The target was the DDE-type integrase/transposase/recombinase of Apilactobacillus micheneri.

Target sequence: VLNGNFKSQHFGHKITTDVSEFRYGHNLINQKVYLSPVMDLYSDQIIAYNISSHPTVKFTLVALNKALSIISSKEIQTIVHSDQGIQYQSHEWVNTIKSYN

Starting binder, a nanobody (numbered sequentially along the chain): QVQLQESGGGTVQPGGSLKLSCSAAPESNFSSRIMGWFRQAPGQEREFVAGISPNGRIIYYADSVKGRFTISRDNAMNAVYLQMNSVKAEDTAVYYCAAEGDPDDDGGGGVFAYWGQGTQVTVSS

Computed backbone of the complex, before any changes:
């Protein structure tokens, strides 16, 4: 649970999401786990995250969905930034974005 | 079919500003569609620039333009805009307005099915 002020005047206006790869064990390249955090740029706090061994577009959108549900007011505009730009054109992305319409 | 018409392209100096507009026909169901801007420089693949959800609540940008470009929409006017600030030489391209396809459209490789003819932006001193 975040220890930030979610209702500040700037909370939820800009968020970032990215994917980080972590290796575990000493041997096999396929021993990897991925973290998709969503961070609020004004509070510098992680709003939500997801962890998986499969770095799909869906995996990142689970984290984004959690974050967007926490950002309260439908009256604010949220700028989403992601280094995974190809996902912006996917059906999964479109379905996610339209669910908050 | 959704018909899209871009305008506002032209020549601009590095560091300058330019605003692009895109209009959709009234019967386009514009207010229910994700709208976006793409661009294509000579010899390059078309690349995503910015996208905006139907009610404007969710906005997203390519890394190359964040902080410099702003997408907005006016659903009463069936229009989407791209404000380009602090332009760089690498922003030179044909800019395309794009609209999300219909729900039953399988769209090929992406969800944007309707495209304008493009408007040229040239950044030069």
């Amino acid at each position: 649970v975040l220890n930030g002020n979610f209702k500040s005047q700037h909370f939820g206006h800009k968020i970032t999401t990215d994917v980080s790869e972590f290796r575990y064990g000493h041997n096999l390249i396929n021993q990897k786990v991925y973290l998709s955090p969503v961070m609020d740029l004004y509070s510098d706090q992680i709003i939500a995250y997801n962890i998986s061994s499969h770095p799909t577009v869906k995996f990142t959108l689970v984290a984004l969905n959690k974050a967007l549900s926490i950002i309260s007011s439908k009256e604010i505009q949220t700028i989403v930034h992601s280094d995974q730009g190809i996902q912006y054109q996917s059906h999964e992305w479109v379905n996610t974005i339209k669910s908050y319409n | 079919q959704v018909q899209l018409q871009e305008s506002g392209g032209g020549t601009v100096q590095p560091g300058g500003s330019l605003k692009l507009s895109c209009s959709a026909a009234p019967e386009s169901n514009f207010s229910s569609r994700i709208m976006g801007w793409f661009r294509q420089a000579p010899g390059q693949e078309r690349e995503f620039v910015a996208g905006i959800s139907p009610n404007g609540r969710i906005i997203y940008y390519a890394d190359s333009v964040k902080g410099r470009f702003t997408i907005s929409r006016d659903n009463a006017m069936n229009a989407v805009y791209l404000q380009m600030n602090s332009v760089k030489a690498e922003d030179t391209a044909v800019y395309y307005c794009a609209a999300e396809g219909d729900p039953d459209d399988d769209g090929g490789g992406g969800v944007f099915a309707y495209w304008g003819q493009g408007t040229q932006v040239t950044v030069s001193s």

Every structure and every effect on binding described here was predicted by computer, and none was measured.

The first mutant of the binder combined Ser32Pro and Ile58Phe. Ser32, in CDR1, grazed target Lys98, while Ile58, in CDR2, lay against target Leu68 and Ile97. With these swaps, the complex was predicted to form far less readily, so the starting sequence remained the working design. No reliable binding geometry emerged. The phenyl ring may have been too bulky for its hydrophobic site, or proline may have distorted CDR1.

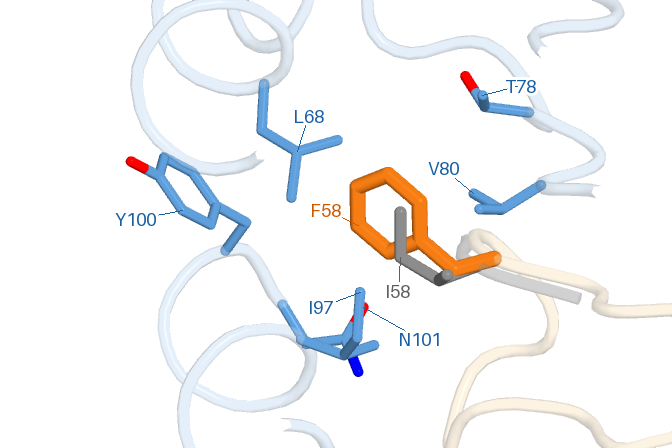
Ile58Phe near target Leu68, Thr78 and Ile97, with the old side chain gray, the new one orange and target residues blue. Throughout, dashed lines are the polar contacts of just the one model drawn; the text goes by what most predictions agree on, which may be fewer bonds.

Next came Ile34Val with Gly101Arg. Ile34, in CDR1, rested on Val94, Ile97 and Lys98 of a target helix, and Gly101, in CDR3, had no lasting contact. This mutant was expected to bind more tightly, and it became the working design. Val34 kept the same partners, and Arg101 found no steady one. Binder Tyr60 now reached target Ile97, binder Glu100 replaced binder Val111 against target Val94, and binder Asn55 lost a hydrogen bond to target Asn101. The smaller valine perhaps let its neighbours settle onto the helix, though neither swap was tested alone.

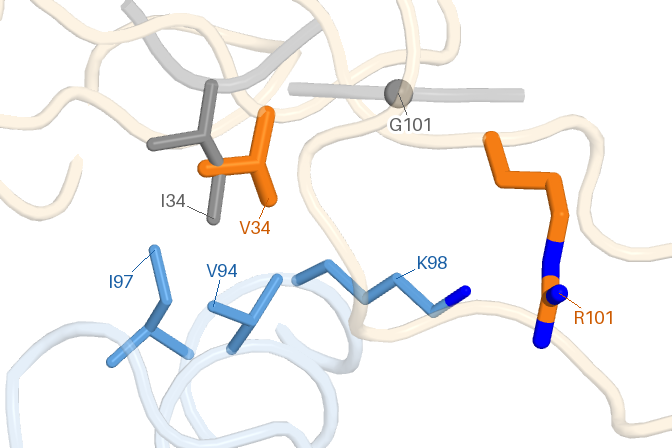
Ile34Val and Gly101Arg, shown with target Val94, Ile97 and Lys98.

Val34Ala was then paired with Gly110Phe. Val34 sat on target Val94, Ile97 and Lys98, and Gly110, in CDR3, skimmed the target around His91 and Val94. Relative to the working design, the pair made a far poorer predicted binder and was dropped. The mutant could not be placed with confidence. Alanine may have covered too little of the helix, while phenylalanine may have crowded it or cost the loop flexibility.

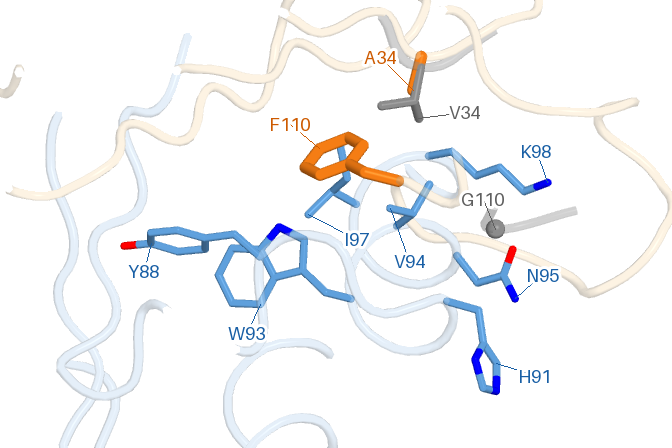
Gly110Phe and Val34Ala overlaid on the earlier design's pose, with target His91, Val94, Ile97 and Lys98.

Val34Lys changed the same helix contact, alongside Pro103Lys at a CDR3 residue that brushed target Lys98. In this binder, the two lysines sharply reduced predicted binding and were not kept. The interface was left uncertain. Both probably brought positive charge near target Lys98, and Lys34 would also have put a charge on a hydrophobic patch.

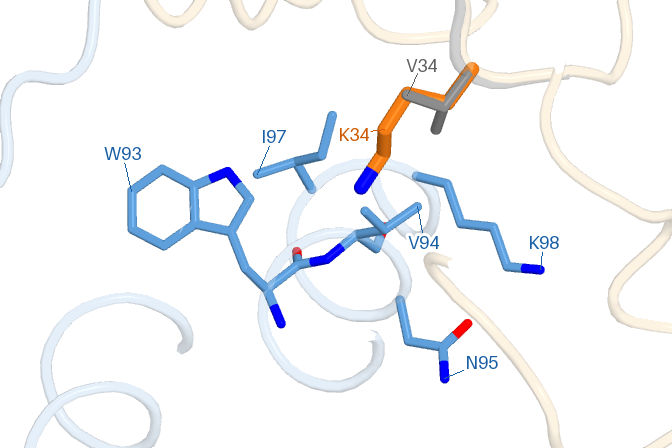
Val34Lys overlaid on the earlier design's pose, with target Val94, Ile97 and Lys98.

Arg57Leu and Ile58Arg altered adjacent CDR2 residues. Arg57 hydrogen-bonded to the backbone of target Ser72 and Ile76, touched target Ser72 and Glu75, and paired its own backbone with target Thr78. Ile58 met target Leu68 and Ile97. In terms of predicted binding, this was a large step backward, and the working design stood. No dependable complex was obtained. Leucine could not have made arginine's side-chain hydrogen bonds, and burying a charge at position 58 was probably costly.

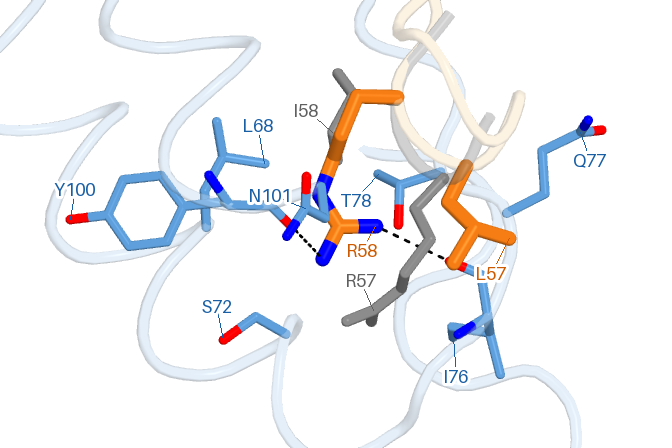
Arg57Leu and Ile58Arg among target Leu68, Ser72, Ile76 and Thr78.

Pro103Gly and Phe112Ser replaced CDR3 residues that only lightly touched target Lys98 and Val94, respectively. Upon these swaps, the modelled complex formed far less readily, and both were discarded. No clear binding mode remained, which such faint contacts did not explain. Proline's stiffness or phenylalanine's bulk may have supported the loop's shape.

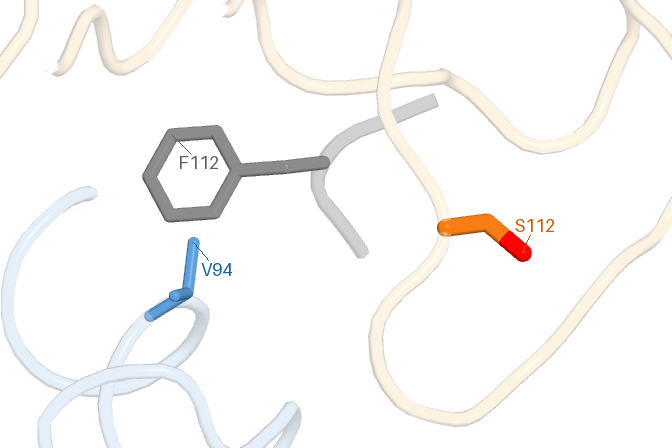
Phe112Ser overlaid on the earlier design's pose, beside target Val94.

Another mutant carried Asn55Gln and Tyr60Arg in CDR2. Asn55 touched target Asn101 and hydrogen-bonded to its backbone, while Tyr60 nestled against target Tyr88, Trp93 and Ile97. It was expected to bind more weakly than the working design and was set aside. Gln55 made a backbone hydrogen bond with target Asn101, to which binder Ser53 and Gly56 also gained bonds. Arg60 kept the aromatic partners and bonded to target Ser82 and the Gln84 backbone, but lost Ile97. The added polar contacts apparently did not make up for the tyrosine ring.

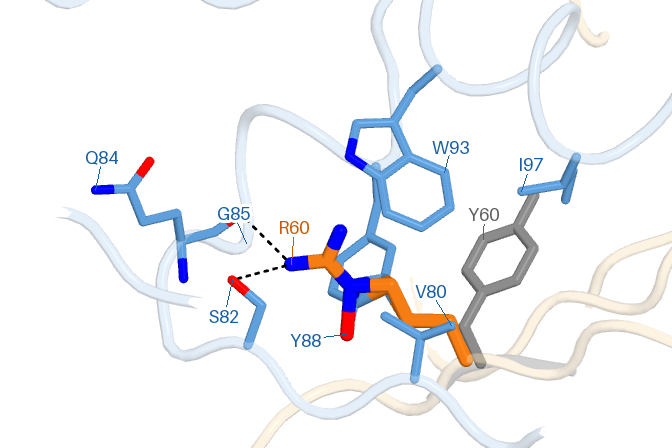
Tyr60Arg with target Ser82, Gln84, Tyr88, Trp93 and Ile97.

Arg57Met was combined with Gly110Asp. Arg57 reached target Ser72, Glu75 and Ile76, and Gly110 lay loosely along the target helix. Relative to the working design, the result was a much poorer binder in the prediction and was not retained. Its position on the target was unresolved. Methionine, like leucine, lacked arginine's hydrogen-bond donors, and aspartate may have fitted badly where there had been no side chain.

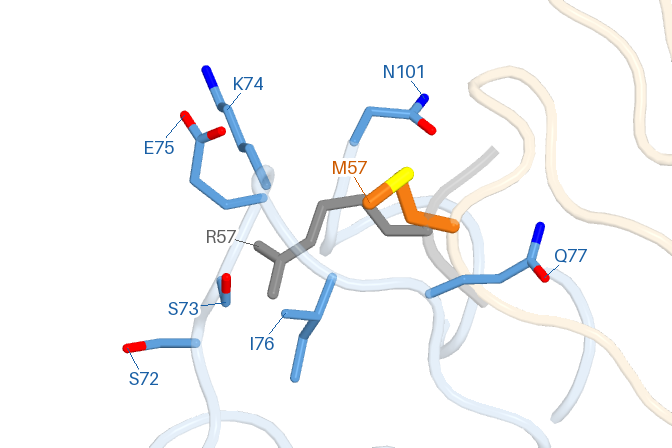
Arg57Met beside target Ser72, Glu75 and Ile76.

Tyr60Met and Pro103Thr followed. Tyr60 contacted target Tyr88, Trp93 and Ile97, and Pro103 just reached target Lys98. In this binder, the swaps reduced computed binding and were left behind. Both new residues kept their predecessors' partners, so the contacts did not account for the loss. A flat ring may have suited the target's aromatic residues better than a flexible chain.

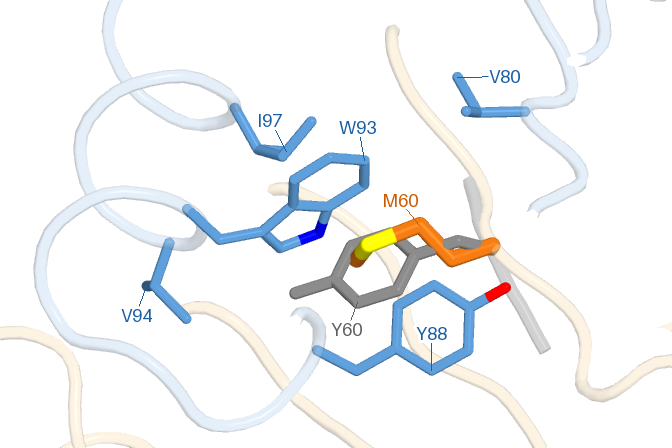
Tyr60Met with target Tyr88, Trp93 and Ile97.

Pro103Asp and Val111Pro changed CDR3 residues in glancing contact with target Lys98 and His91, respectively. In terms of predicted binding, this was an improvement, and the mutant became the working design. Asp103 formed a salt bridge with target Lys98, and Pro111 fitted against target Gln89, Ser90, His91 and Val94. Binder Phe48 also gained target Gln89, and binder Arg101 gained target His91. Complementary charge and a stiffer, closer-fitting loop could each have contributed.

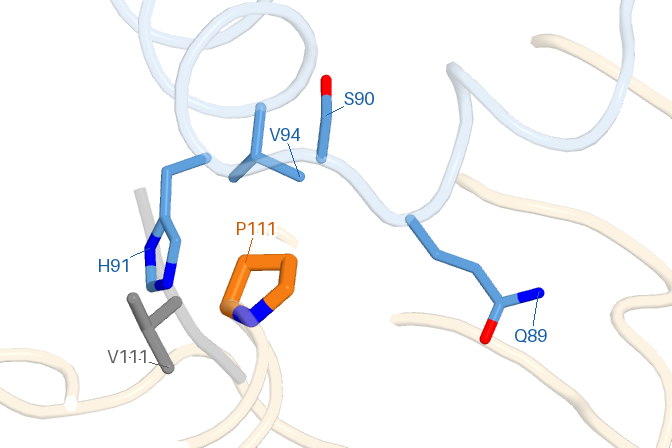
Val111Pro with target Gln89, Ser90, His91 and Val94.

Ile58Leu was tried with Asp105Glu. Ile58 by then touched target Leu68, Ile97 and Tyr100, whereas Asp105, in CDR3, had no stable partner. Upon these swaps, the complex was predicted to form more readily, and both entered the working design. Leu58 added target Thr78, Glu105 remained unengaged, and binder Pro54 and Asn55 let go of target Asn101. Leucine's different branching plausibly filled the site better, although an indirect effect of Glu105 could not be excluded.

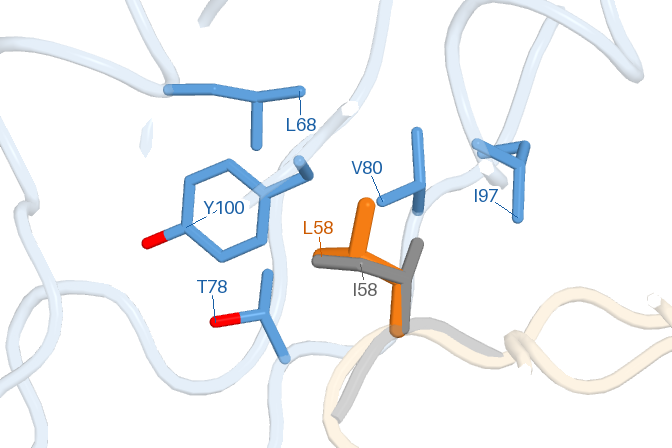
Ile58Leu among target Leu68, Thr78, Ile97 and Tyr100.

Tyr60Glu and Pro111Thr replaced the ring against target Tyr88, Trp93 and Ile97 and the proline against target Gln89, Ser90, His91 and Val94. This mutant was expected to bind far more weakly than the working design and was dropped. No trustworthy interface was found. A carboxylate probably suited the hydrophobic patch poorly, and threonine may have loosened CDR3.

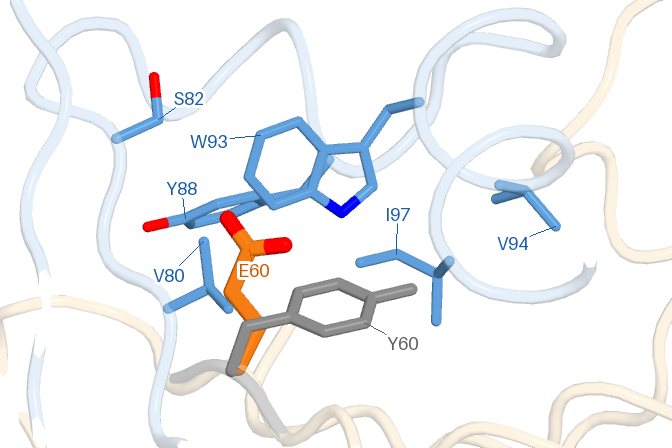
Tyr60Glu overlaid on the earlier design's pose, with target Tyr88, Trp93 and Ile97.

Leu58Ile and Pro111Val restored two starting residues. Leu58 contacted target Leu68, Thr78, Ile97 and Tyr100, and Pro111 covered target Gln89 to His91 and Val94. Relative to the working design, the reversions gave a poorer predicted binder and were not adopted. Ile58 lost target Thr78 and Tyr100, and Val111 only grazed target His91. Binder Arg101 and Phe112 lost their packing against the helix, although binder Pro54 and Asn55 regained target Asn101. Since Asp103 and Glu105 were still present, this suggested that Leu58, Pro111 or both mattered in their own right.

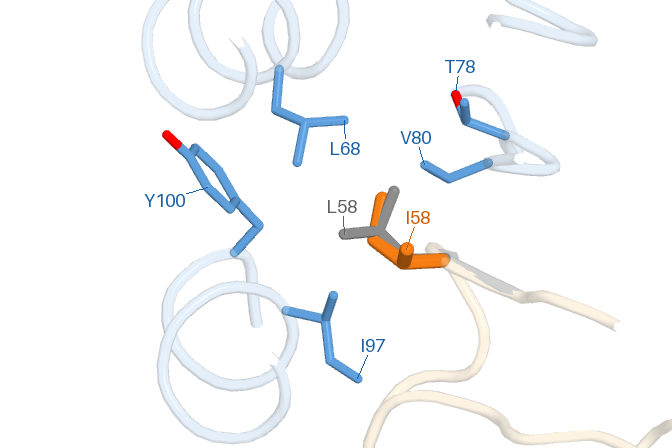
Leu58Ile among target Leu68, Thr78, Ile97 and Tyr100.

Ser53Asp came with Pro111Ile. Ser53, in CDR2, leaned on target Ile97, and Pro111 on the patch around target His91. In this binder, the pair greatly reduced modelled binding and was discarded. The contacts could not be read reliably. Aspartate may have pressed a charge against a hydrophobic residue, and isoleucine, like valine and threonine, lacked proline's backbone constraint.

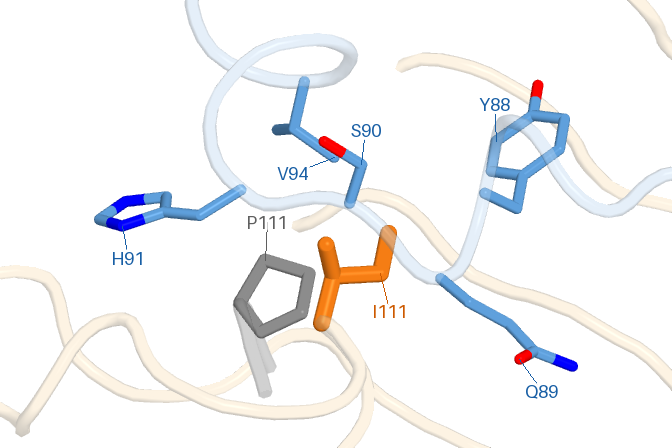
Pro111Ile with target Gln89, Ser90, His91 and Val94.

Val34Asn and Tyr60Asn put amides in place of the valine on target Val94, Ile97 and Lys98 and the tyrosine on target Tyr88, Trp93 and Ile97. For predicted binding, this was a long step backward, and the working design was unchanged. No convincing complex emerged, probably because small polar groups covered these largely hydrophobic surfaces poorly.

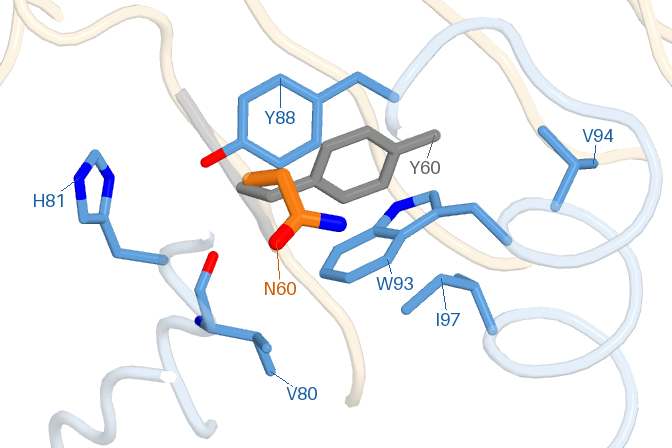
Tyr60Asn overlaid on the earlier design's pose, with target Tyr88, Trp93 and Ile97.

Ser32Asp was joined with Leu58Tyr. Ser32 lay at the edge of target Lys98, and Leu58 sat among target Leu68, Thr78, Ile97 and Tyr100. With these swaps, the complex was computed to form far less readily, and neither was kept. The binding geometry was uncertain. Like phenylalanine, tyrosine may have been too large at position 58, though both rings were tested alongside a swap at position 32.

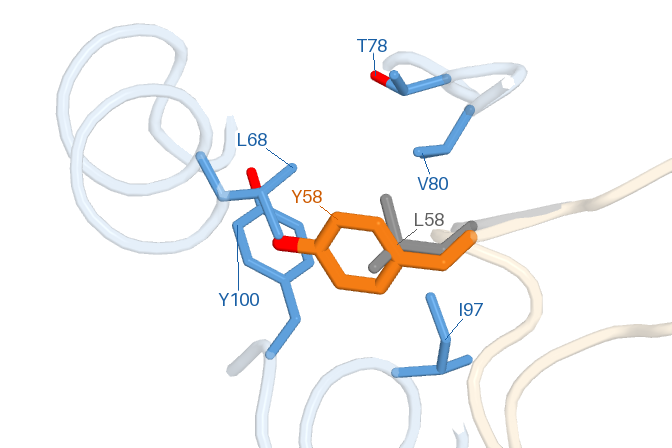
Leu58Tyr overlaid on the earlier design's pose, with target Leu68, Thr78, Ile97 and Tyr100.

The best design overall carried Ile34Val, Ile58Leu, Gly101Arg, Pro103Asp, Asp105Glu and Val111Pro. It was predicted to bind far better than the start, through a confidently modelled interface.

Final sequence: QVQLQESGGGTVQPGGSLKLSCSAAPESNFSSRVMGWFRQAPGQEREFVAGISPNGRLIYYADSVKGRFTISRDNAMNAVYLQMNSVKAEDTAVYYCAAERDDDEDGGGGPFAYWGQGTQVTVSS

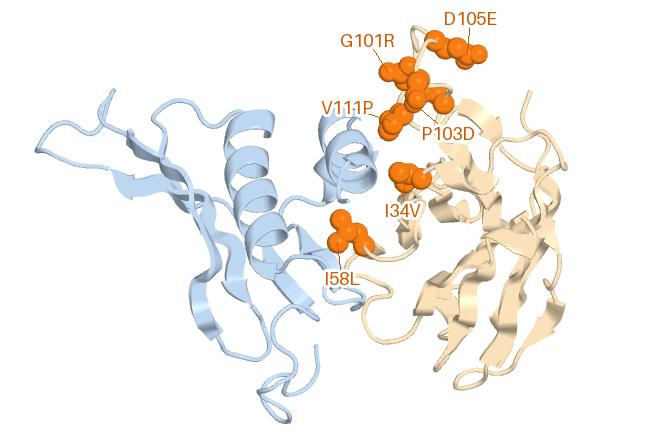
The whole final complex, with the target pale blue, the binder pale orange and side chains that differ from the start as orange spheres.

The predictions favored a binder that paired its CDR2 backbone, at Arg57 and Ile59, with target Thr78 and Val80, and covered the neighbouring helix with closely fitting hydrophobic side chains. In the binder, that meant a compact valine at 34, leucine at 58, tyrosine at 60 against target Tyr88 and Trp93, and proline at 111 beside target His91. Acidic residues at binder positions 100 and 103 complemented target Lys98, and binder Arg101 hydrogen-bonded to target His91. Because swaps came in pairs, individual penalties remained inferences, but the predictions disfavored polar or charged replacements at 34, 58 and 60, aromatic rings at 58, and the loss of Arg57, Gly110, Pro111 or Phe112.